The surface in question is a stretch of exposed β-strand with greasy side chains on and around it, edged by charged residues and a few loops. It belongs to dTDP-4-dehydrorhamnose 3,5-epimerase from Alphaproteobacteria, an enzyme of the pathway that makes the activated sugar dTDP-L-rhamnose. The binder is a 78-residue minibinder that lays one strand and one helix over this surface. The binding outcomes told here were scored on the interfaces of predicted structures, so they are computed, not measured.

Target sequence: MQDNQSFSVHAGTVRGLHFQLEPFAQAKLVRVLAGSILDVAVDLRRSSPTYLRHVAVRLDAQKGEQLYVPTGFAHGFCTLEPNTMAAYKVSAYYSREHDRSLAWNDPEIGVKWTVDLDAAVLSDKDRAAPNVKDIGPVFA

Starting binder: MEEIEELTLNVKVGGRRVRYVSVELEEVAPLVVYLRIKVPDEDDEEAVDKVSREIIERLVRTGSYREAVEYLRRVLGR

In silico complex, binder last:
């Protein structure tokens, strides 16, 4: 549906966690064009047996690795090398009205980022994202 | 660690060419799927895209990792 690319000069750059509400929920196919990332998905489906659990998977450009993340997950990544380019295809167009964020460092979710938390580089939006307890259930 | 599924899939590349493309798949959470697509030429983006799309279409259509893998192996596999 839509192709996105993200280039980061510095290792330890965190993007996310992001999702969109229905009917613009996004599935994503994530790969790395240069460098490597830790790709993270958090299950936000309230009825799921893995609700609020997460996975973190290393993706390396040189190994041809990809991660498919269905709708209902918040998604983000951390760059593991300088000059990393992530690419991802999404199943729905961007919708600002439906775009939502979840705190990358939410203590209830407990993502184990491989970067030193004090050294992580984030946008102001991502740094200010709410914890899951403050957003409530967002998917069935 | 769940079992990694290894597949060799037929895909059309460049219109009429049929290639066998090796793929490793692993379901790391419900319907969150790791893919590693092994092509002989790292610059064969068309083959990577076509294999990825076939896999994802089947995952979406079935809503089931096991059913998707079974279909891919039976219908497109070698």
């Amino acid at each position: 549906m839509q192709d996105n690319q993200s280039f980061s000069v510095h290792a330890g750059t965190v993007r996310g966690l992001h999702f969109q509400l229905e009917p613009f929920a996004q599935a994503k196919l994530v790969r790395v064009l240069a460098g490597s990332i830790l790709d993270v998905a958090v299950d936000l489906r309230r009825s799921s047996p893995t609700y609020l659990r997460h996975v973190a998977v290393r993706l390396d450009a040189q190994k041809g690795e990809q991660l498919y993340v269905p709708t209902g997950f918040a998604h983000g990544f951390c760059t593991l090398e300088p000059n990393t380019m992530a690419a991802y295809k999404v199943s729905a167009y961007y919708s600002r009205e439906h775009d939502r964020s979840l705190a990358w460092n939410d203590p209830e979710i407990g993502v184990k980022w491989t970067v030193d938390l004090d050294a992580a580089v984030l946008s102001d939006k991502d740094r200010a994202a709410p914890n899951v307890k403050d957003i409530g259930p967002v998917f069935a | 660690m769940e079992e990694i599924e290894e597949l060799t899939l037929n895909v059309k590349v460049g219109g009429r060419r049929v290639r066998y493309v090796s793929v490793e798949l692993e379901e790391v959470a419900p319907l969150v799927v790791y893919l590693r697509i092994k092509v002989p030429d790292e610059d064969d983006e068309e083959a990577v895209d076509k294999v990825s799309r076939e896999i994802i279409e089947r995952l979406v259509r079935t809503g089931s990792y096991r059913e998707a893998v079974e279909y891919l192996r039976r219908v497109l596999g070698r």

In the starting model, the binder's strand 3 ran alongside the target strand holding Q66, L67 and Y68. Binder residues V33, L35 and I37 made backbone-to-backbone hydrogen bonds with the target's Y68, Q66 and G64. Beside them, binder V32 sat against the target's L67, P70 and F73. The binder's helix 1 crossed over the target's L29, R31 and Y68, with greasy contacts from I56 and L59 and salt bridges from E45 and D49 to R31. This design was the first incumbent.

## Round 1: positions 31 and 49

Two swaps came together: L to I at position 31 and D to A at position 49. L31, in a binder loop, rested against the target's P70. D49, on helix 1, held a salt bridge with the target's R31.

The double mutant was predicted to bind the target less avidly than the incumbent, which stayed in place. I31 still touched P70, but A49 had no steady contact. Binder D43 picked up a salt bridge with the target's K63, while R36 lost its hydrogen bond to that residue's backbone. Losing a negative charge opposite R31 probably hurt, though the pair was not tested apart.

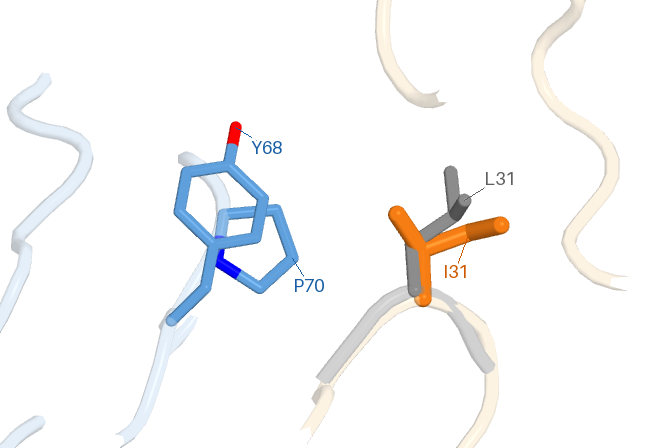
L31I in close-up, with the old side chain in gray, the new one in orange and the target's Y68 and P70 in blue. Here and below, any dashes link polar atoms that lie close in one sampled model; the discussion ignores those that don't recur across predictions.

## Round 2: positions 35 and 52

The swaps were L to I at position 35 and S to N at position 52. L35, in the middle of strand 3, paired with the backbone of the target's Q66 and also lay against its side chain. S52, on helix 1, made a hydrogen bond to the same Q66.

For this variant, the predicted binding affinity improved, and I35 and N52 were carried forward. I35 kept the backbone pairing. N52 kept the hydrogen bond to Q66 and also reached the target's L29, while binder Y34 lost its contact with L59. The larger N side chain may have helped by covering more surface, but the gain belongs to the pair.

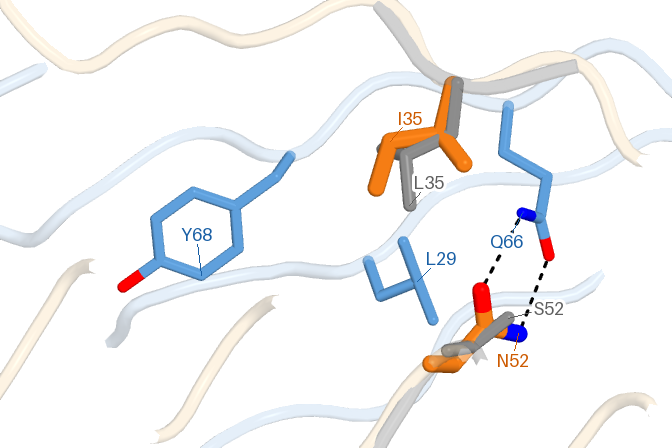
L35I and S52N in close-up, with the target's L29, Q66 and Y68.

## Round 3: position 60

The single swap was V to E at position 60, near the end of helix 1. V60 had only grazed the target's Y68.

As far as binding the target goes, V60E was predicted to be beneficial, and E60 joined the incumbent. It made a hydrogen bond to Y68 and lay against it. The likely reason is that a longer, polar side chain could use the tyrosine's hydroxyl as well as its ring, where V could offer only a light greasy touch.

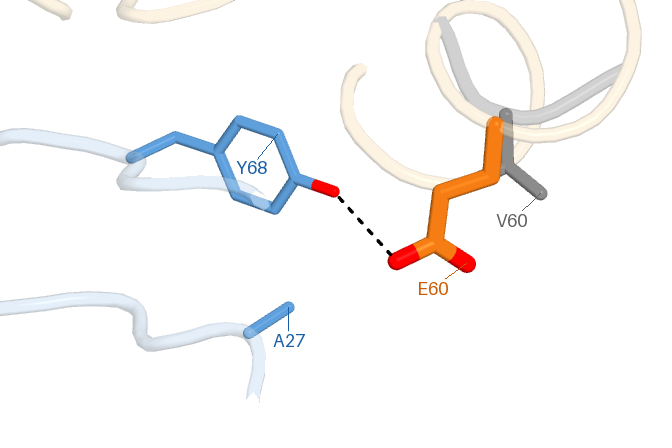
V60E in close-up, with the target's A27 and Y68.

## Round 4: positions 31 and 35

L went to G at position 31, and I went back to L at position 35. L31 still rested against the target's P70, and I35 held its backbone pairing with Q66.

The double mutant was predicted to bind the target about as the incumbent did, so the incumbent was kept. G31 only skimmed Y68 and P70. L35 kept the pairing and added contacts with Q66 and L67, and Y34 regained L59. The contacts gained around the strand may have offset the side chain lost from the loop.

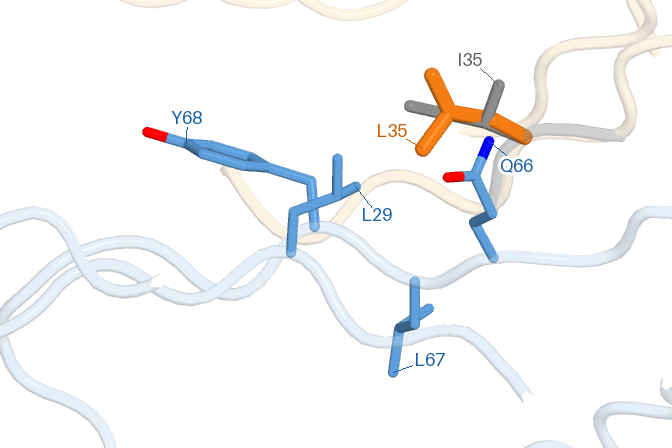
I35L in close-up, with the target's L29, Q66, L67 and Y68.

## Round 5: positions 31, 37 and 59

Three swaps were combined: L to W at position 31, I to L at position 37 and L to Y at position 59. L31 touched the target's P70, I37 paired with the backbone of G64, and L59, on helix 1, sat against Y68.

For this variant, the predicted affinity declined sharply, and the incumbent was unchanged. Yet all three new residues kept the contacts of the old ones, so the contacts don't explain the drop. Two bulky aromatic side chains arriving at once may have been hard to fit.

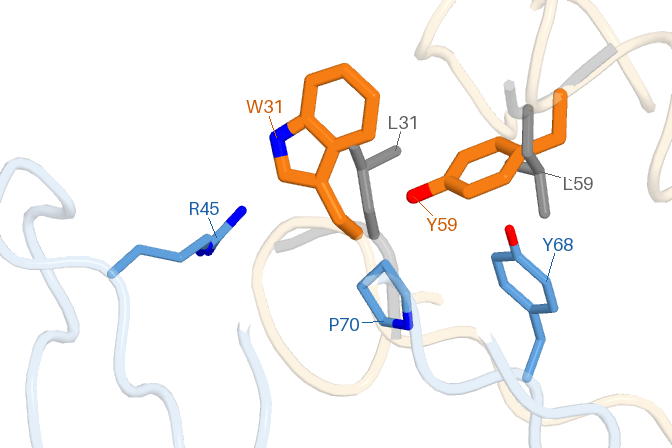
L31W and L59Y in close-up, with the target's R45, Y68 and P70.

## Round 6: position 57

The swap was E to R at position 57, on helix 1. E57 had no steady contact with the target.

As far as binding the target goes, E57R was predicted to be neutral, and the incumbent stayed. R57 had no steady contact either. Reversing a charge this far from the target apparently mattered little.

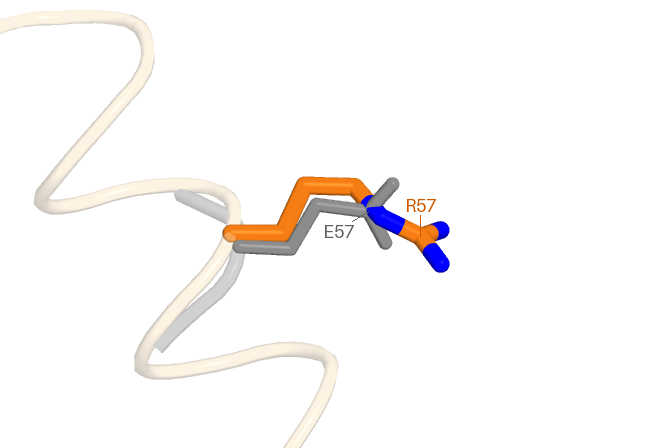
E57R in close-up, with no target residue close enough to be drawn.

## Round 7: positions 39, 45 and 53

The swaps were V to K at position 39, E to R at position 45 and R to S at position 53. E45 held a salt bridge with the target's R31. V39, in a loop, and R53, on helix 1, had no steady target contact.

The triple mutant was predicted to bind the target more avidly than the incumbent, and K39, R45 and S53 were all carried forward. None of the three made a steady contact. Binder P40 moved against the target's G64, while R36 lost a hydrogen bond to the backbone of K63. The contacts don't account for this gain: a salt bridge disappeared, and R45 has the same charge as R31. Nor can the credit be divided among the three.

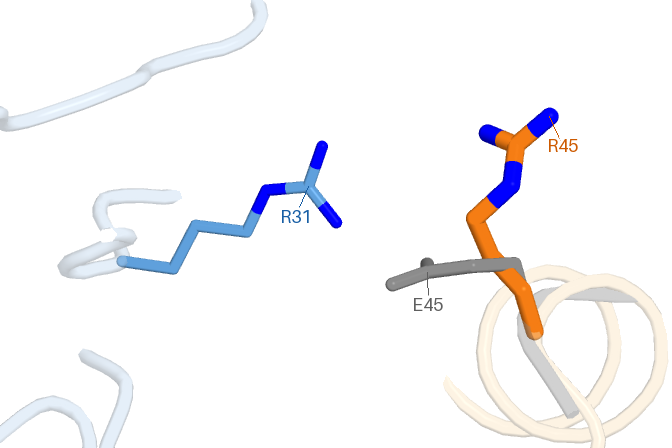
E45R in close-up, with the target's R31.

## Round 8: positions 31, 32 and 52

L went to D at position 31, V to F at position 32 and N to S at position 52. L31 touched the target's P70, V32 was nestled among L67, P70 and F73, and N52 reached L29 and hydrogen-bonded to Q66.

For this variant, the predicted affinity fell steeply, and the incumbent held. The model gave no trustworthy placement for the binder, so there were no new contacts to read. A charge at 31 and a much larger side chain at 32, both beside a greasy patch, are plausible causes, but they cannot be separated.

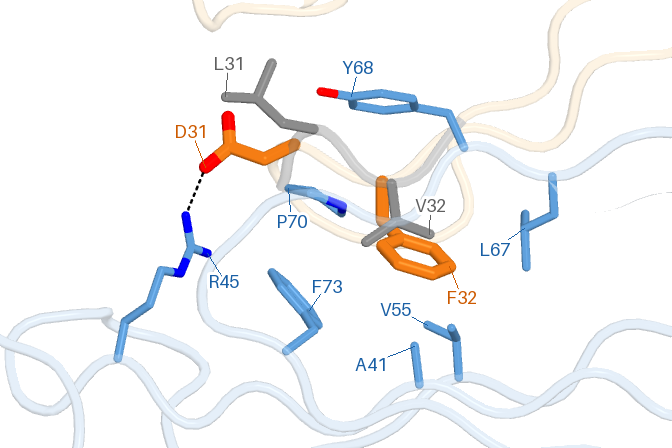
V32F and L31D in close-up, with target residues including V55, L67, P70 and F73.

## Round 9: position 29

The swap was A to W at position 29, on strand 2. A29 came only just within reach of the target's V55.

As far as binding the target goes, A29W was predicted to be neutral, and A29 stayed in the incumbent. W29 made many contacts: a hydrogen bond to T50, and packing against T50, V55, F73 and the target's own R53. V28 also gained V57. But P30 let go of T50 and L31 of P70, so the big aromatic ring may simply have traded some contacts for others.

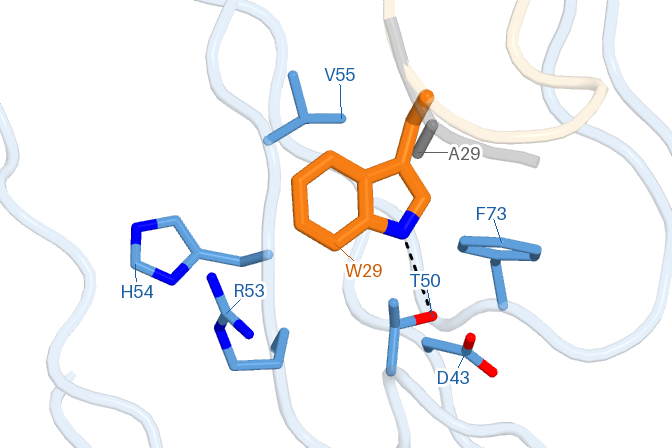
A29W in close-up, with target residues including T50, R53, V55 and F73.

## Round 10: positions 35 and 59

I went to H at position 35, and L to M at position 59. I35 paired with the backbone of the target's Q66, and L59 lay against Y68.

The double mutant was predicted to bind the target far less avidly than the incumbent, which remained. H35 kept the pairing and touched L29 and Q66, and M59 still met Y68, but E60 lost its hydrogen bond to Y68. M is nearly as greasy as L, so the more polar H is the likelier culprit, though this was not isolated.

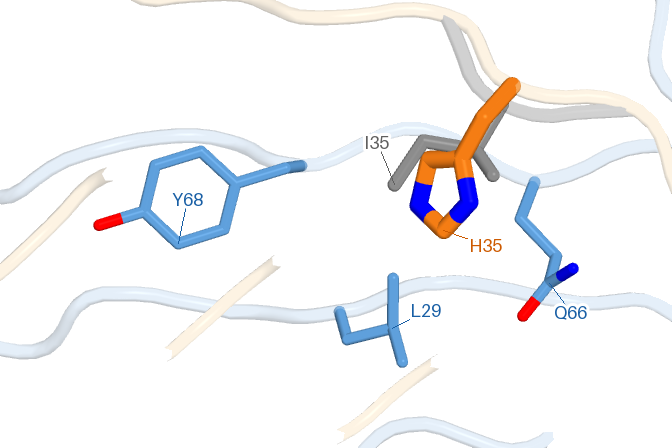
I35H in close-up, with the target's L29, Q66 and Y68.

## Round 11: positions 32 and 35

The swaps were V to R at position 32 and I to L at position 35. V32 sat among the target's L67, P70 and F73, and I35 paired with Q66.

For this variant, the predicted affinity dropped heavily, and the incumbent was kept. Again the binder could not be placed with confidence. L35 had been tolerated alongside G31 in Round 4, so suspicion falls on R32, which would bring a charge to a greasy patch.

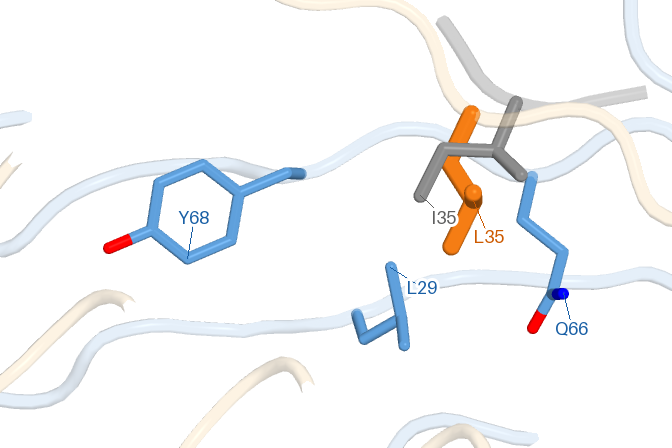
I35L in close-up, with the target's L29, Q66 and Y68.

## Round 12: position 35

The single swap was I to T at position 35, where I35 held the backbone pairing with the target's Q66.

As far as binding the target goes, I35T was predicted to be detrimental, and I35 stayed. T35 kept the pairing and added a side-chain hydrogen bond to Q66, and Y34 gained V57. Against that, R36 came away from K63, and E60 lost its hydrogen bond to Y68. T is smaller and less greasy than I, which probably cost more than the extra hydrogen bond returned.

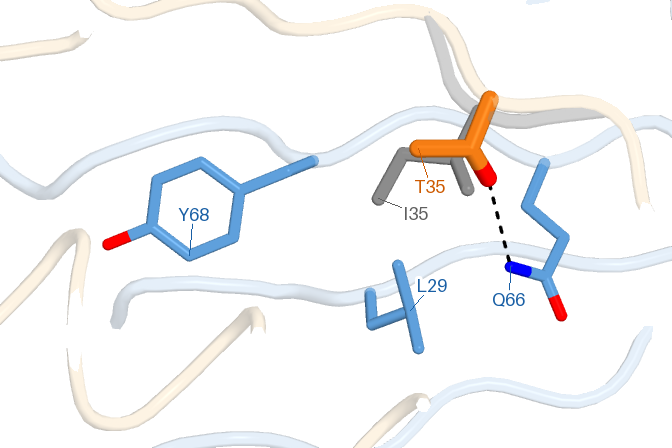
I35T in close-up, with the target's L29, Q66 and Y68.

## Round 13: positions 36, 52 and 56

R went to Q at position 36, N to S at position 52 and I to N at position 56. R36 lay against the target's K63 and E65, N52 touched L29 and hydrogen-bonded to Q66, and I56 covered L29 and Y68.

The triple mutant was predicted to bind the target far less avidly than the incumbent, which stood. Q36 kept only E65, and S52 kept only its hydrogen bond. N56 still touched L29 and Y68. Elsewhere, L31 gained Y68 and I35 gained Q66, while P40 lost G64 and E60 lost its hydrogen bond to Y68. Putting a polar side chain at 56, over greasy neighbors, may have done much of the harm, but the three came as a set.

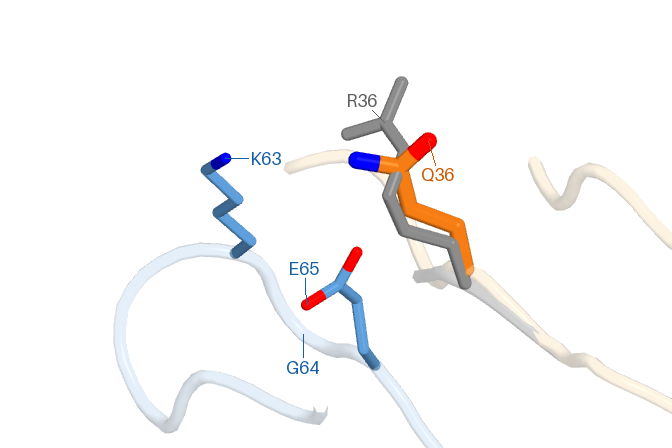
R36Q in close-up, with the target's K63, G64 and E65.

## Round 14: position 30

The swap was P to R at position 30, in the loop before strand 3. In the incumbent, P30 made a hydrogen bond to the target's R45 through its own backbone and rested against T50.

For P30R, the predicted affinity held steady, and P30 was retained. R30 only brushed R45, P70 and F73. Losing the old contacts with so little effect suggests that this loop position carried little of the predicted binding.

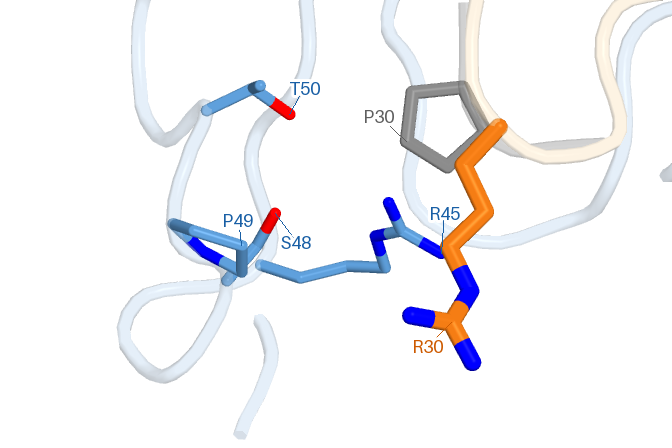
P30R in close-up, with the target's R45, S48, P49 and T50.

## Round 15: positions 30, 33 and 35

The swaps were P to I at position 30, V to T at position 33 and I to Y at position 35. P30 had the R45 and T50 contacts just described, while V33 and I35 paired with the backbones of the target's Y68 and Q66.

As far as binding the target goes, the combination was predicted to be strongly detrimental, and the incumbent was untouched. No reliable pose emerged. Y is far bulkier than I, so Y35 may have crowded the strand, but T33 and I30 cannot be cleared.

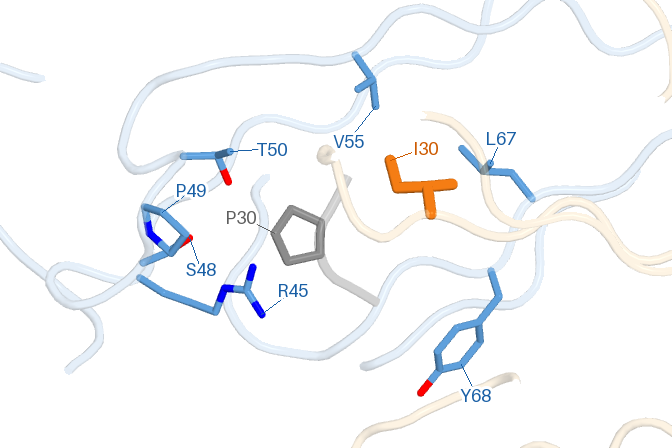
P30I in close-up, laid onto the earlier design's pose, with target residues including R45, T50, V55 and Y68.

## Round 16: positions 31 and 33

L went to F at position 31, and V to E at position 33. L31 touched the target's P70, and V33 paired with the backbone of Y68.

The double mutant was predicted to bind the target far less avidly than the incumbent, which was kept. The binder's placement was once more too uncertain to interpret. A negative charge in the middle of the pairing strand is a reasonable suspect, with F31 a possible accomplice.

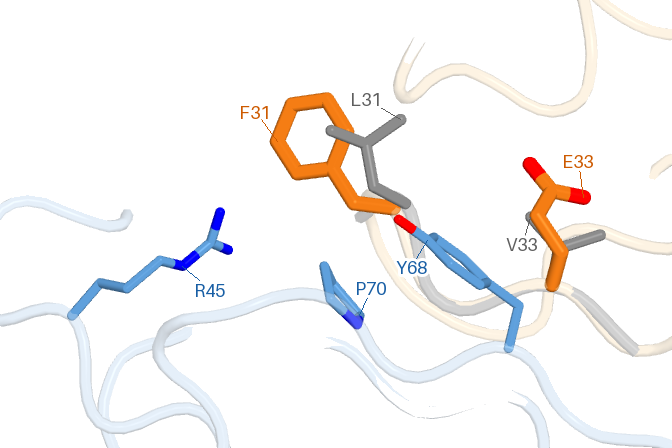
L31F and V33E in close-up, with the target's R45, Y68 and P70.

## Round 17: position 30

The swap was P to A at position 30, where P30 had its backbone hydrogen bond to the target's R45 and its contact with T50.

For P30A, the predicted affinity was essentially unchanged, and P30 stayed. A30 came only lightly near R45, P70 and F73, while R36 regained a hydrogen bond to the backbone of K63. As with R30, the small effect suggests a tolerant position.

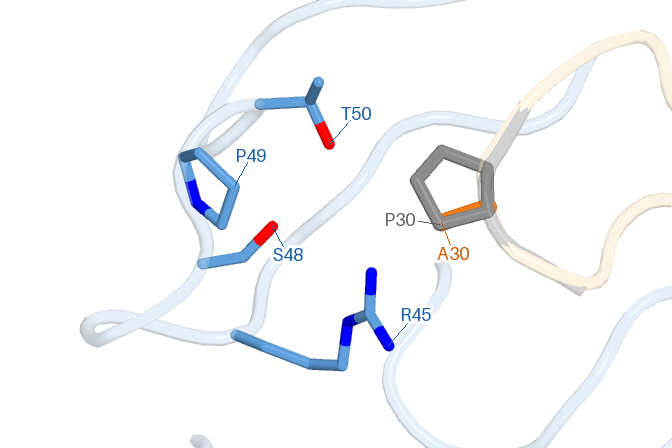
P30A in close-up, with the target's R45, S48, P49 and T50.

## The final design

The overall best was the incumbent from Round 7. It differed from the start by I35, K39, R45, N52, S53 and E60, and its predicted binding was far better than the starting design's.

Final binder: MEEIEELTLNVKVGGRRVRYVSVELEEVAPLVVYIRIKKPDEDDREAVDKVNSEIIERLERTGSYREAVEYLRRVLGR

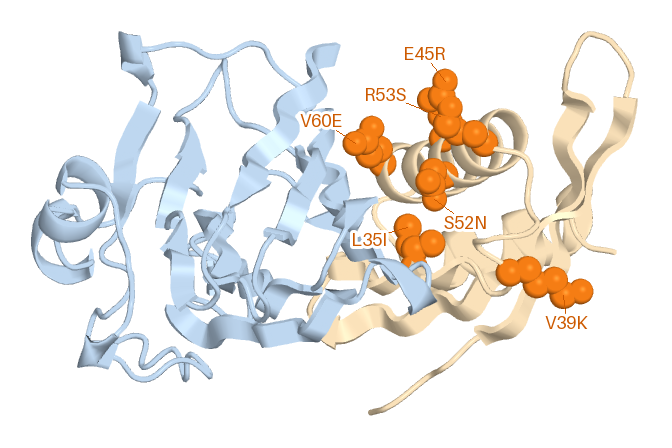
The whole final complex, with the target in pale blue, the binder in pale orange and the side chains that differ from the start as orange spheres.

## What this target wants from a binder

The predictions favored a strand that pairs with the target from G64 to Y68, through binder positions 33, 35 and 37. Position 35 wanted a greasy, mid-sized side chain: I served best, L was tolerated in one pairing, and T was worse on its own. H and Y appeared only in combinations that fell badly.

Position 32 faced L67, P70 and F73, and V was the only residue there in any design that held up. F and R both came in failed combinations, as did T and E at position 33. Keeping both positions small and greasy is the cautious reading.

On the helix, I56 and L59 covered L29 and Y68, and their replacements appeared only in sets that lost heavily. N52 suited the spot between L29 and Q66. E60 had the clearest support, since it was swapped alone and gained a hydrogen bond to Y68.

Some positions were forgiving. Position 30 accepted R or A, position 29 accepted W, and position 57 accepted R, all with little predicted change. Position 31 tolerated G in one pairing, so its contact with P70 seemed dispensable.

Charge near R31 remains unsettled. Losing D49 accompanied a decline, yet losing E45 accompanied a gain, each alongside other swaps. What the predictions most advise against is placing charged, polar or oversized side chains in the middle of the pairing strand, and counting contacts as if each one must help.